Engineer: The target is an OmpA family protein from Helicobacter saguini, with this sequence: MQEYIRANADFIKEHNIESVVLQGNTDEVGSDEYNMALGHKRALSVRDALVIYGLPKSMFSTISYGTHNPTCLEHTKECHAKNRRTEIVEKSN

The starting design is a 91-residue minibinder: SVKLTVTWDELMKLAKKSGKPLSFVKNLSKVEDVALDLLKSASSGSDDGSDDDIDDKIDEALKSLPPDEAEDNKDFLKFIKKAVKKAKASS

This is the structural model for those sequences.
């Protein structure tokens, strides 16, 4: 099983990525308001994990989509697990 | 553009294996449980919790954390307190 956090940090370093947005996403369980807050907090947790793996904290911005940007639409346990994710997106410029 | 993904379940698994460096992830899960419990109580129309009781539960959660993690979770729990008050006003 790969450590996706380490692999992502290494990828960012190897490709000289200078700035990223961390986009927090949740599954559909719970209220929209709760999931917006949760998505943001989880994005901050991914940021702090990436800092532990050697990335500067200043390169990160965070946003949350809550439940509104699912990658999997089925109502299954496996699909919910896929939606509970933070996406790391390189900023333009 | 580059797009990479970290699932929450994978981060939690890593935190369990790694111990101290990532313990804040496990502590966030505990904070999430407190937040969800407060919101469920407010949404169900149960009025057993006063504003003081909400503050007590938040303070207890923050006390259970190392000081730096308590500070990091303070804004989230302030947001949850506001959300609970809105839910109670709507019920």
């Amino acid at each position: 099983m790969q450590e996706y956090i380490r692999a992502n940090a290494d990828f960012i370093k190897e490709h000289n990525i200078e700035s990223v947005v961390l986009q927090g996403n949740t599954d559909e369980v719970g209220s929209d308001e709760y999931n917006m807050a949760l998505g943001h907090k989880r994005a901050l947790s991914v940021r702090d994990a990436l800092v532990i793996y050697g990335l500067p904290k200043s390169m990160f911005s965070t946003i949350s989509y809550g439940t509104h940007n699912p990658t999997c639409l089925e109502h299954t346990k496996e699909c919910h697990a896929k939606n509970r994710r933070t996406e790391i997106v390189e900023k333009s410029n | 553009s580059v797009k990479l993904t970290v699932t929450w379940d994978e981060l939690m698994k890593l935190a369990k294996k790694s111990g101290k460096p990532l313990s804040f992830v496990k502590n966030l899960s505990k904070v999430e449980d407190v937040a969800l419990d407060l919101l469920k109580s407010a949404s169900s129309g149960s009025d057993d919790g006063s504003d003081d009781d909400i503050d007590d539960k938040i303070d207890e959660a923050l006390k259970s954390l190392p000081p730096d993690e308590a500070e990091d979770n303070k804004d989230f729990l302030k947001f949850i307190k506001k959300a609970v008050k809105k839910a109670k006003a709507s019920s």

How does it sit?

Analyst: The structures here are computed rather than measured, so every effect on binding is a prediction. The binder's first strand pairs with the target strand around Thr86 to Glu90. Binder helix 1 lies against target Ile5, Arg42 and Tyr53, while helices 2 and 4 cover the target's helical face from Glu33 to Ile52.

Engineer: Call the best design so far the template. What does trial 1, T5D in the binder's strand, do?

Analyst: By the model, binding is about as likely as before, so the template stays. Binder Thr5 rests against target Arg85. Aspartate instead touches target Glu87 and hydrogen-bonds through its backbone to target Asn8, with no evident net benefit.

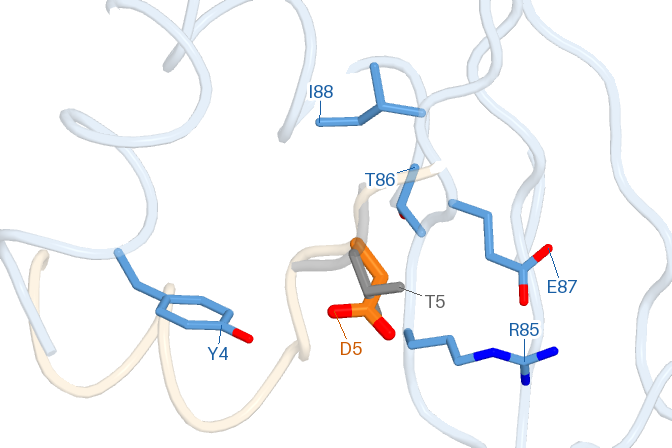
T5D with target Arg85, Thr86 and Glu87, showing the old side chain in gray, the new in orange and target residues in blue. Throughout, dashed lines are the polar contacts of just the one model drawn; some don't hold up in repeat predictions, and the text doesn't count them.

Engineer: Trial 2 combines L4M in the strand with A83S in helix 4.

Analyst: The predicted chance of binding hardly moves, and neither is kept. Methionine, also hydrophobic, preserves leucine's contacts with target Asn8, Phe11, Ile12 and Ile88. Serine, like alanine, only grazes target Glu33.

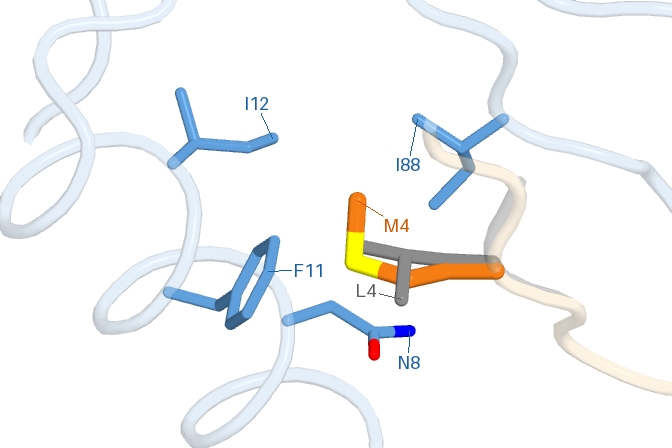
L4M beside target Asn8, Phe11, Ile12 and Ile88.

Engineer: And trial 3, L36Y in helix 2?

Analyst: The model finds it about equally likely to bind, so leucine stays. Both side chains lie against target Tyr34, and the aromatic ring finds no new partner.

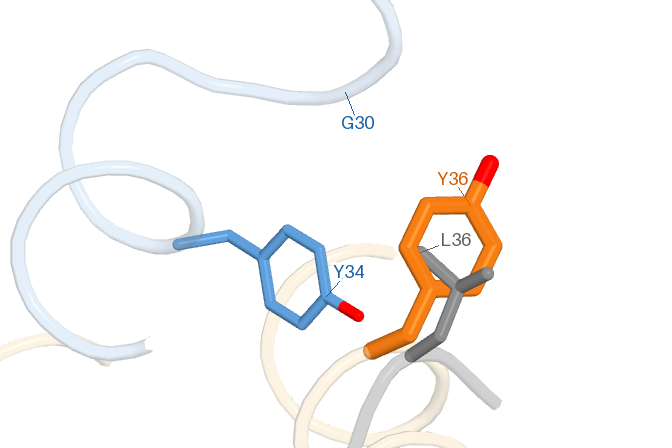
L36Y near target Gly30 and Tyr34.

Engineer: Trial 4 makes L11M in helix 1 and F24L in helix 2.

Analyst: That design is less likely to bind, by the model, and is dropped. In the template, binder Leu11 touches target Ile5 and Val46, and binder Phe24 covers target Ser45, Asp48, Ala49 and Ile52. The variant cannot be placed reliably. Losing the broad ring may matter, but either substitution could be responsible.

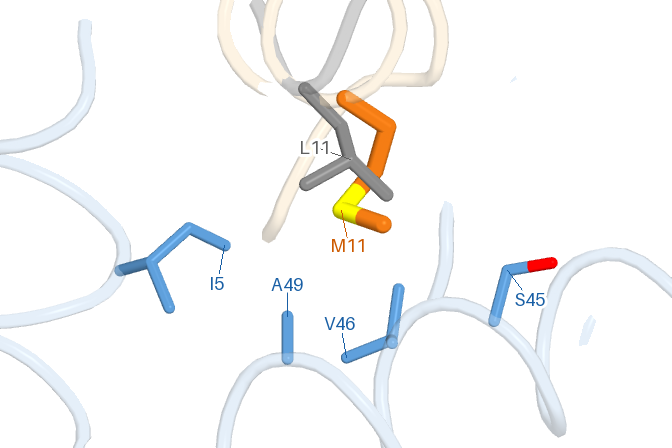
L11M with target Ile5, Ser45, Val46 and Ala49.

Engineer: What about trial 5, with L4K in the strand and L14E and K17Q in helix 1?

Analyst: Binding is predicted to be more likely, and this becomes the template. Binder Lys4 keeps the strand pairing and adds a salt bridge to target Glu3. Where leucine offered only packing, binder Glu14 hydrogen-bonds to target Tyr53 and the backbone of target Ile5 and Arg6. A carboxylate generally suits the exposed backbone amides at the start of a helix. Position 17 makes no steady contact before or after. The new polar bonds plausibly help, though no substitution is isolated.

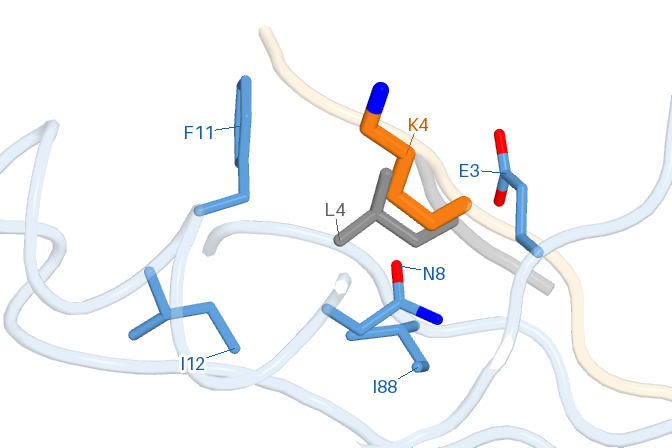
L4K among target Glu3, Asn8, Phe11 and Ile88.

Engineer: Trial 6 is I80W, in helix 4.

Analyst: The model makes this far less likely to bind, so isoleucine stays. Both residues contact target Tyr34. Binder Leu22 loses target Ile52, but other contacts appear, so the contacts do not explain a drop this large.

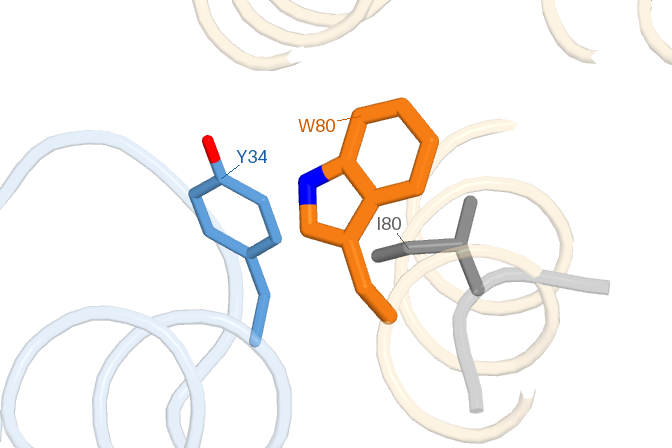
I80W next to target Tyr34.

Engineer: How does P21L, in the loop after helix 1, fare in trial 7?

Analyst: It is predicted to be less likely to bind and is discarded. Proline only brushes target Ile52, whereas leucine settles against target Ala49, Ile52 and Tyr53. However, binder Leu22 loses target Ala49 and Ile52. The new leucine may simply displace its neighbor while giving up proline's rigidity.

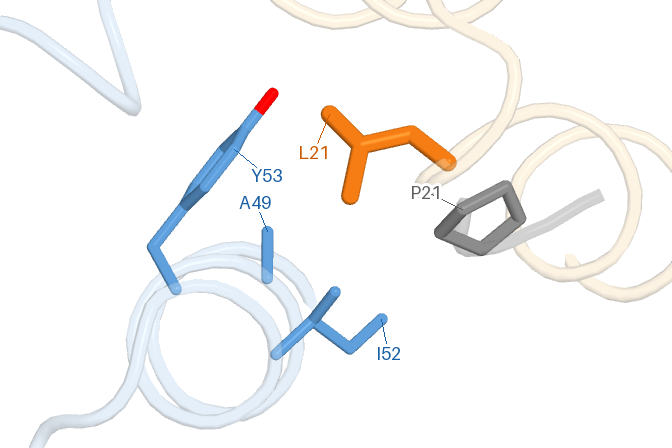
P21L with target Ala49, Ile52 and Tyr53.

Engineer: Trial 8 pairs V2N in the strand with P21K in the loop.

Analyst: Binding becomes far less likely, by the model, and the template holds. Binder Val2 normally sits against hydrophobic target Phe11 and Ile17 and pairs with the backbone of target Glu90, while binder Pro21 hardly meets the target. The variant has no dependable placement. Polar asparagine may suit that patch poorly, but its effect cannot be separated from lysine's.

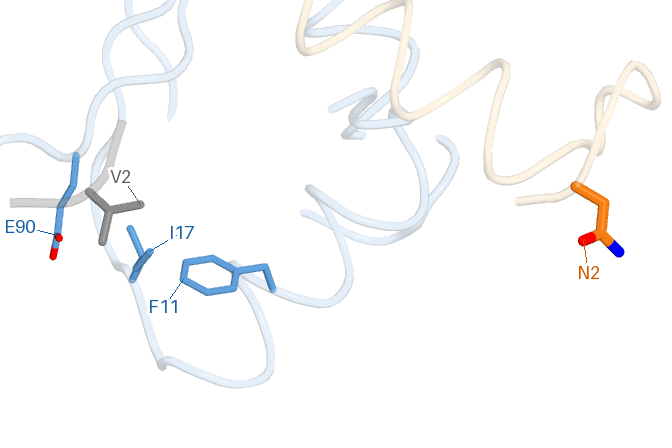
V2N, with the variant laid onto the earlier design's pose, near target Phe11, Ile17 and Glu90.

Engineer: Trial 9 brings T7N in the strand, F24P in helix 2 and F79W in helix 4.

Analyst: Together they leave the design far less likely to bind in the prediction, and none is kept. Binder Asn7 forms hydrogen bonds with target Tyr4 and Ala81, where threonine made only glancing contact. But binder Pro24 loses the target patch around Ala49, and binder Trp79 loses target Glu33 and Ala37. Proline may also distort the helix, though the blame cannot be assigned.

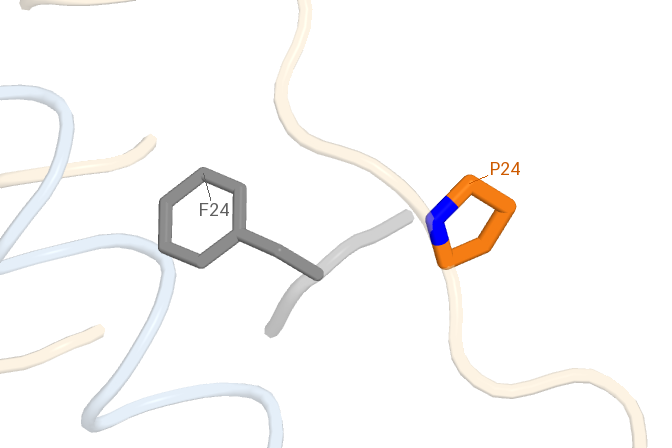
F24P, with the old binder laid onto the new pose and no target residue close enough to draw.

Engineer: What happens in trial 10, with F79L and A83E in helix 4?

Analyst: The model rates the pair more likely to bind, and both enter the template. Leucine only skims target Glu33 and Ala37, where phenylalanine made fuller contact. Binder Glu83 reaches target Glu33, which alanine did not steadily touch, although their like charges should repel. Binder Phe76 also gains target Tyr34 and Lys41, so the benefit may come from repacking nearby.

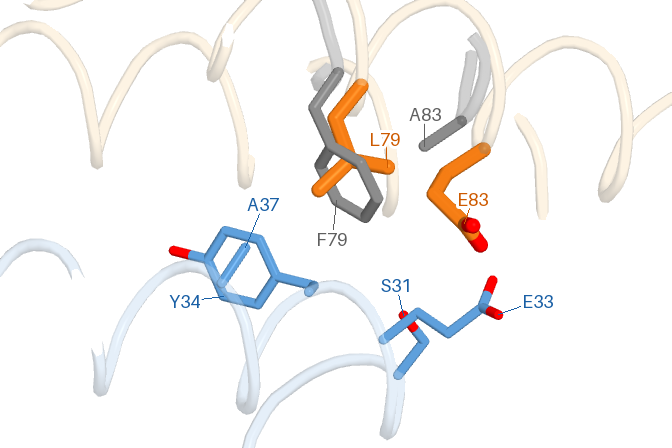
F79L and A83E with target Ser31, Glu33, Tyr34 and Ala37.

Engineer: Trial 11 is K3I in the strand plus E83D.

Analyst: This one is less likely to bind, by the model, and is set aside. Binder Lys3 had a salt bridge to target Glu87. Isoleucine instead takes over target Phe11 and Ile17 from binder Val2, which loses its backbone pairing, suggesting a slipped strand register. Binder Asp83 also trades target Glu33 for Ser31, so the cause is uncertain.

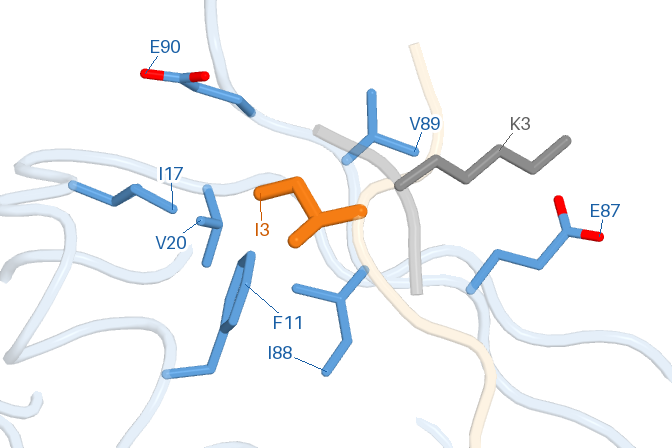
K3I among target Phe11, Ile17, Glu87, Ile88 and Glu90.

Engineer: And trial 12, with T5L, Q17Y and E83Y?

Analyst: Predicted binding is far less likely, so the template is unchanged. Beforehand, binder Thr5 touches target Arg85, binder Glu83 touches target Glu33, and binder Gln17 has no steady partner. With these larger, less polar side chains, no trustworthy pose emerges to explain the loss.

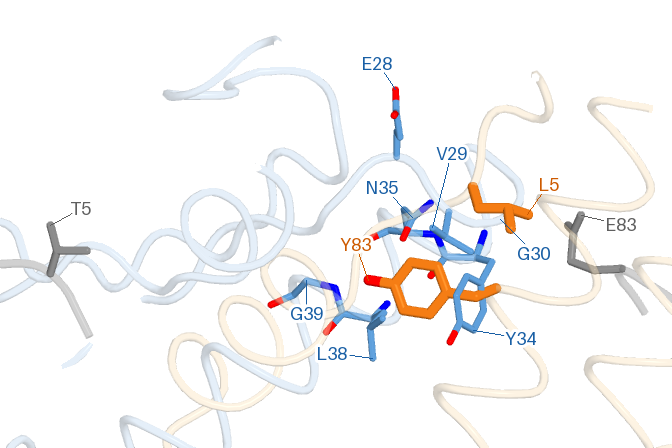
T5L and E83Y, with the variant laid onto the earlier design's pose, and target Val29, Gly30, Tyr34 and Leu38.

Engineer: Trial 13 makes K3E in the strand and E32D in helix 2.

Analyst: By the model, the result is far less likely to bind, and neither carries forward. Its pose is unresolved, but both original residues form salt bridges: binder Lys3 with target Glu87, and binder Glu32 with target Arg42. Reversing the first charge could cause repulsion, and shortening the second side chain could put its partner out of reach.

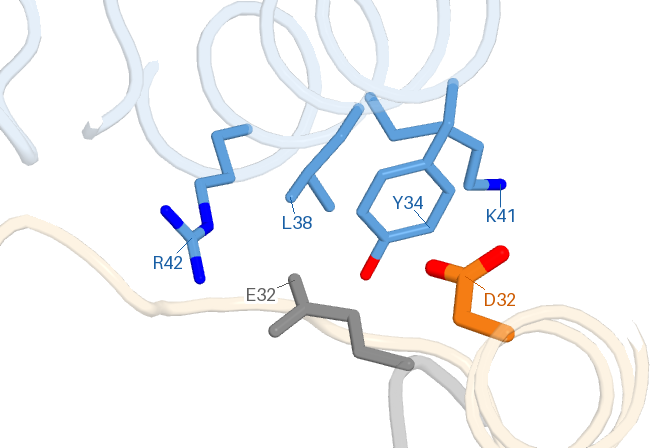
E32D, with the variant laid onto the earlier design's pose, near target Leu38, Lys41 and Arg42.

Engineer: What does L39F, in helix 2, do in trial 14?

Analyst: It makes the design far more likely to bind, by the model, and joins the template. Leucine touches only target Tyr34. Phenylalanine keeps that contact and extends to the target loop at Gly30 and Ser31, while binder Ala35 also gains target Tyr34. The flat ring probably fits well against the backbone that glycine leaves exposed.

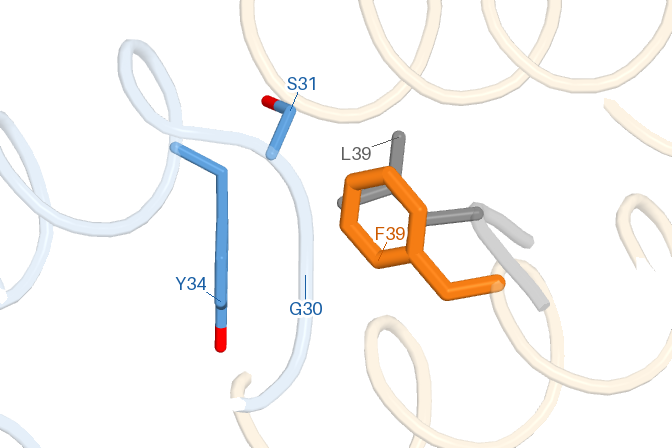
L39F beside target Gly30, Ser31 and Tyr34.

Engineer: Trial 15 combines V2N with E83T.

Analyst: The prediction is that binding is less likely, so both are dropped. Binder Asn2 still touches target Phe11 but loses target Ile17 and the backbone bond to target Glu90. Binder Thr83 removes a like-charge pairing with target Glu33, but also the hydrogen bond that glutamate makes to target Ser31 in this template. Either substitution could contribute.

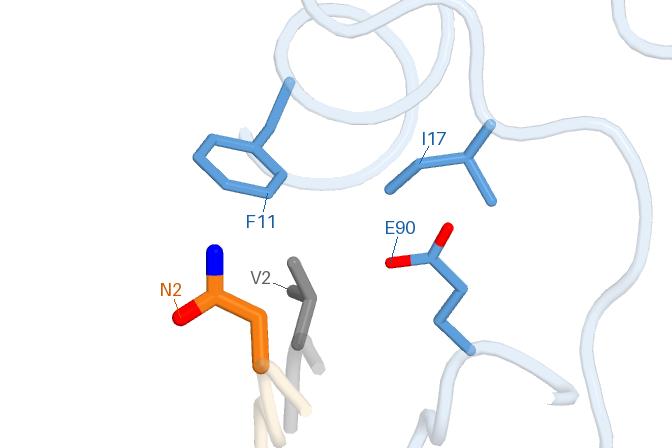
V2N with target Phe11, Ile17 and Glu90.

Engineer: Trial 16 is E32K alone.

Analyst: The model finds it far less likely to bind, and glutamate stays. Binder Glu32 lies against target Leu38 and forms a salt bridge with target Arg42. Lysine loses both and puts positive charge beside the arginine, which strongly suggests that this site needs an acid.

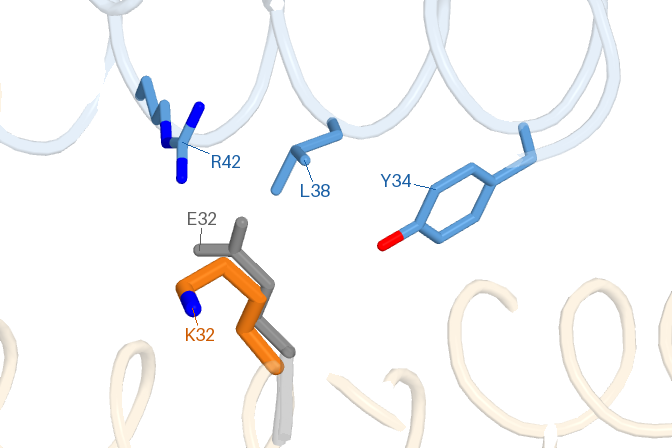
E32K near target Tyr34, Leu38 and Arg42.

Engineer: How about trial 17, with L11F, L36K and L79K across helices 1, 2 and 4?

Analyst: Binding comes out far less likely in the model, and the template stands. Binder Phe11 adds target Val46 and Ala49 to leucine's contacts, and binder Lys79 meets target Ala37 more fully. But binder Lys36 loses target Val29, binder Phe39 loses target Ser31, and binder Phe76 loses target Tyr34. Disruption around that tyrosine may outweigh the gains, though no single cause is established.

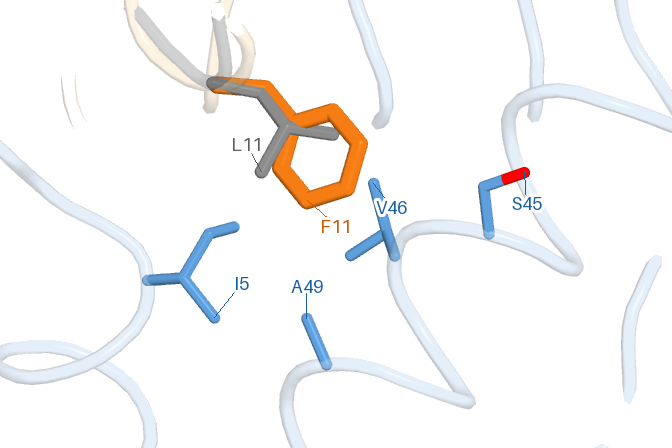
L11F among target Ile5, Ser45, Val46 and Ala49.

Engineer: Trial 18 applies V2N and P21K to the current template.

Analyst: Again the pair is predicted to be far less likely to bind, and it is rejected. The pose shifts, and neither new residue holds a steady contact. Valine's packing and backbone pairing are gone, consistent with the strand losing an anchor, although V2N never appears alone.

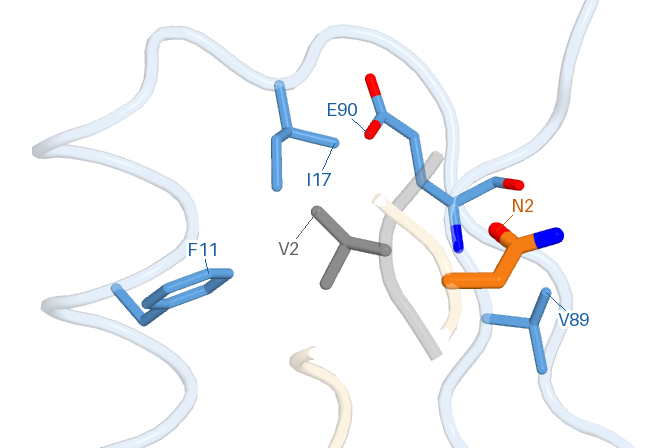
V2N with target Phe11, Ile17, Val89 and Glu90.

Engineer: Which design is best overall?

Analyst: The template from trial 14, carrying L4K, L14E, K17Q, L39F, F79L and A83E. By the model, it is far more likely to bind than the starting design, and its interface is predicted with confidence.

Its sequence is: SVKKTVTWDELMKEAKQSGKPLSFVKNLSKVEDVALDLFKSASSGSDDGSDDDIDDKIDEALKSLPPDEAEDNKDFLKLIKKEVKKAKASS

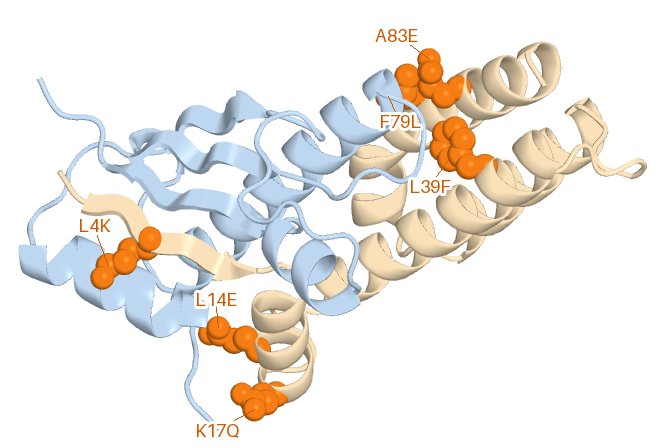
The whole final complex, with the target pale blue, the binder pale orange and side chains that differ from the start as orange spheres.

Engineer: So what does this target want from a binder?

Analyst: The predictions favor a binder strand paired with the target's, with hydrophobic Val2 against target Phe11 and Ile17 and positive Lys3 facing target Glu87. In helix 1, they favor a hydrogen-bond acceptor such as Glu14 near the target's N-terminal backbone and Tyr53, though that arrives with other substitutions. Binder Trp8 and Asp9 engage target Arg84 but are never varied.

The clearest evidence, from single substitutions, supports binder Glu32 opposite target Arg42, aromatic binder Phe39 over target Gly30, Ser31 and Tyr34, and isoleucine rather than bulky tryptophan at binder position 80. Binder Phe24 and Phe76 supply broad packing along the target's helical face.

The predictions disfavor positive charge beside target Arg42 and replacing binder Pro21. Less certainly, they disfavor a polar residue at binder position 2 and losing the ring at position 24. Added contact appears most useful when it covers fresh surface and leaves the strand pairing and neighboring contacts in place.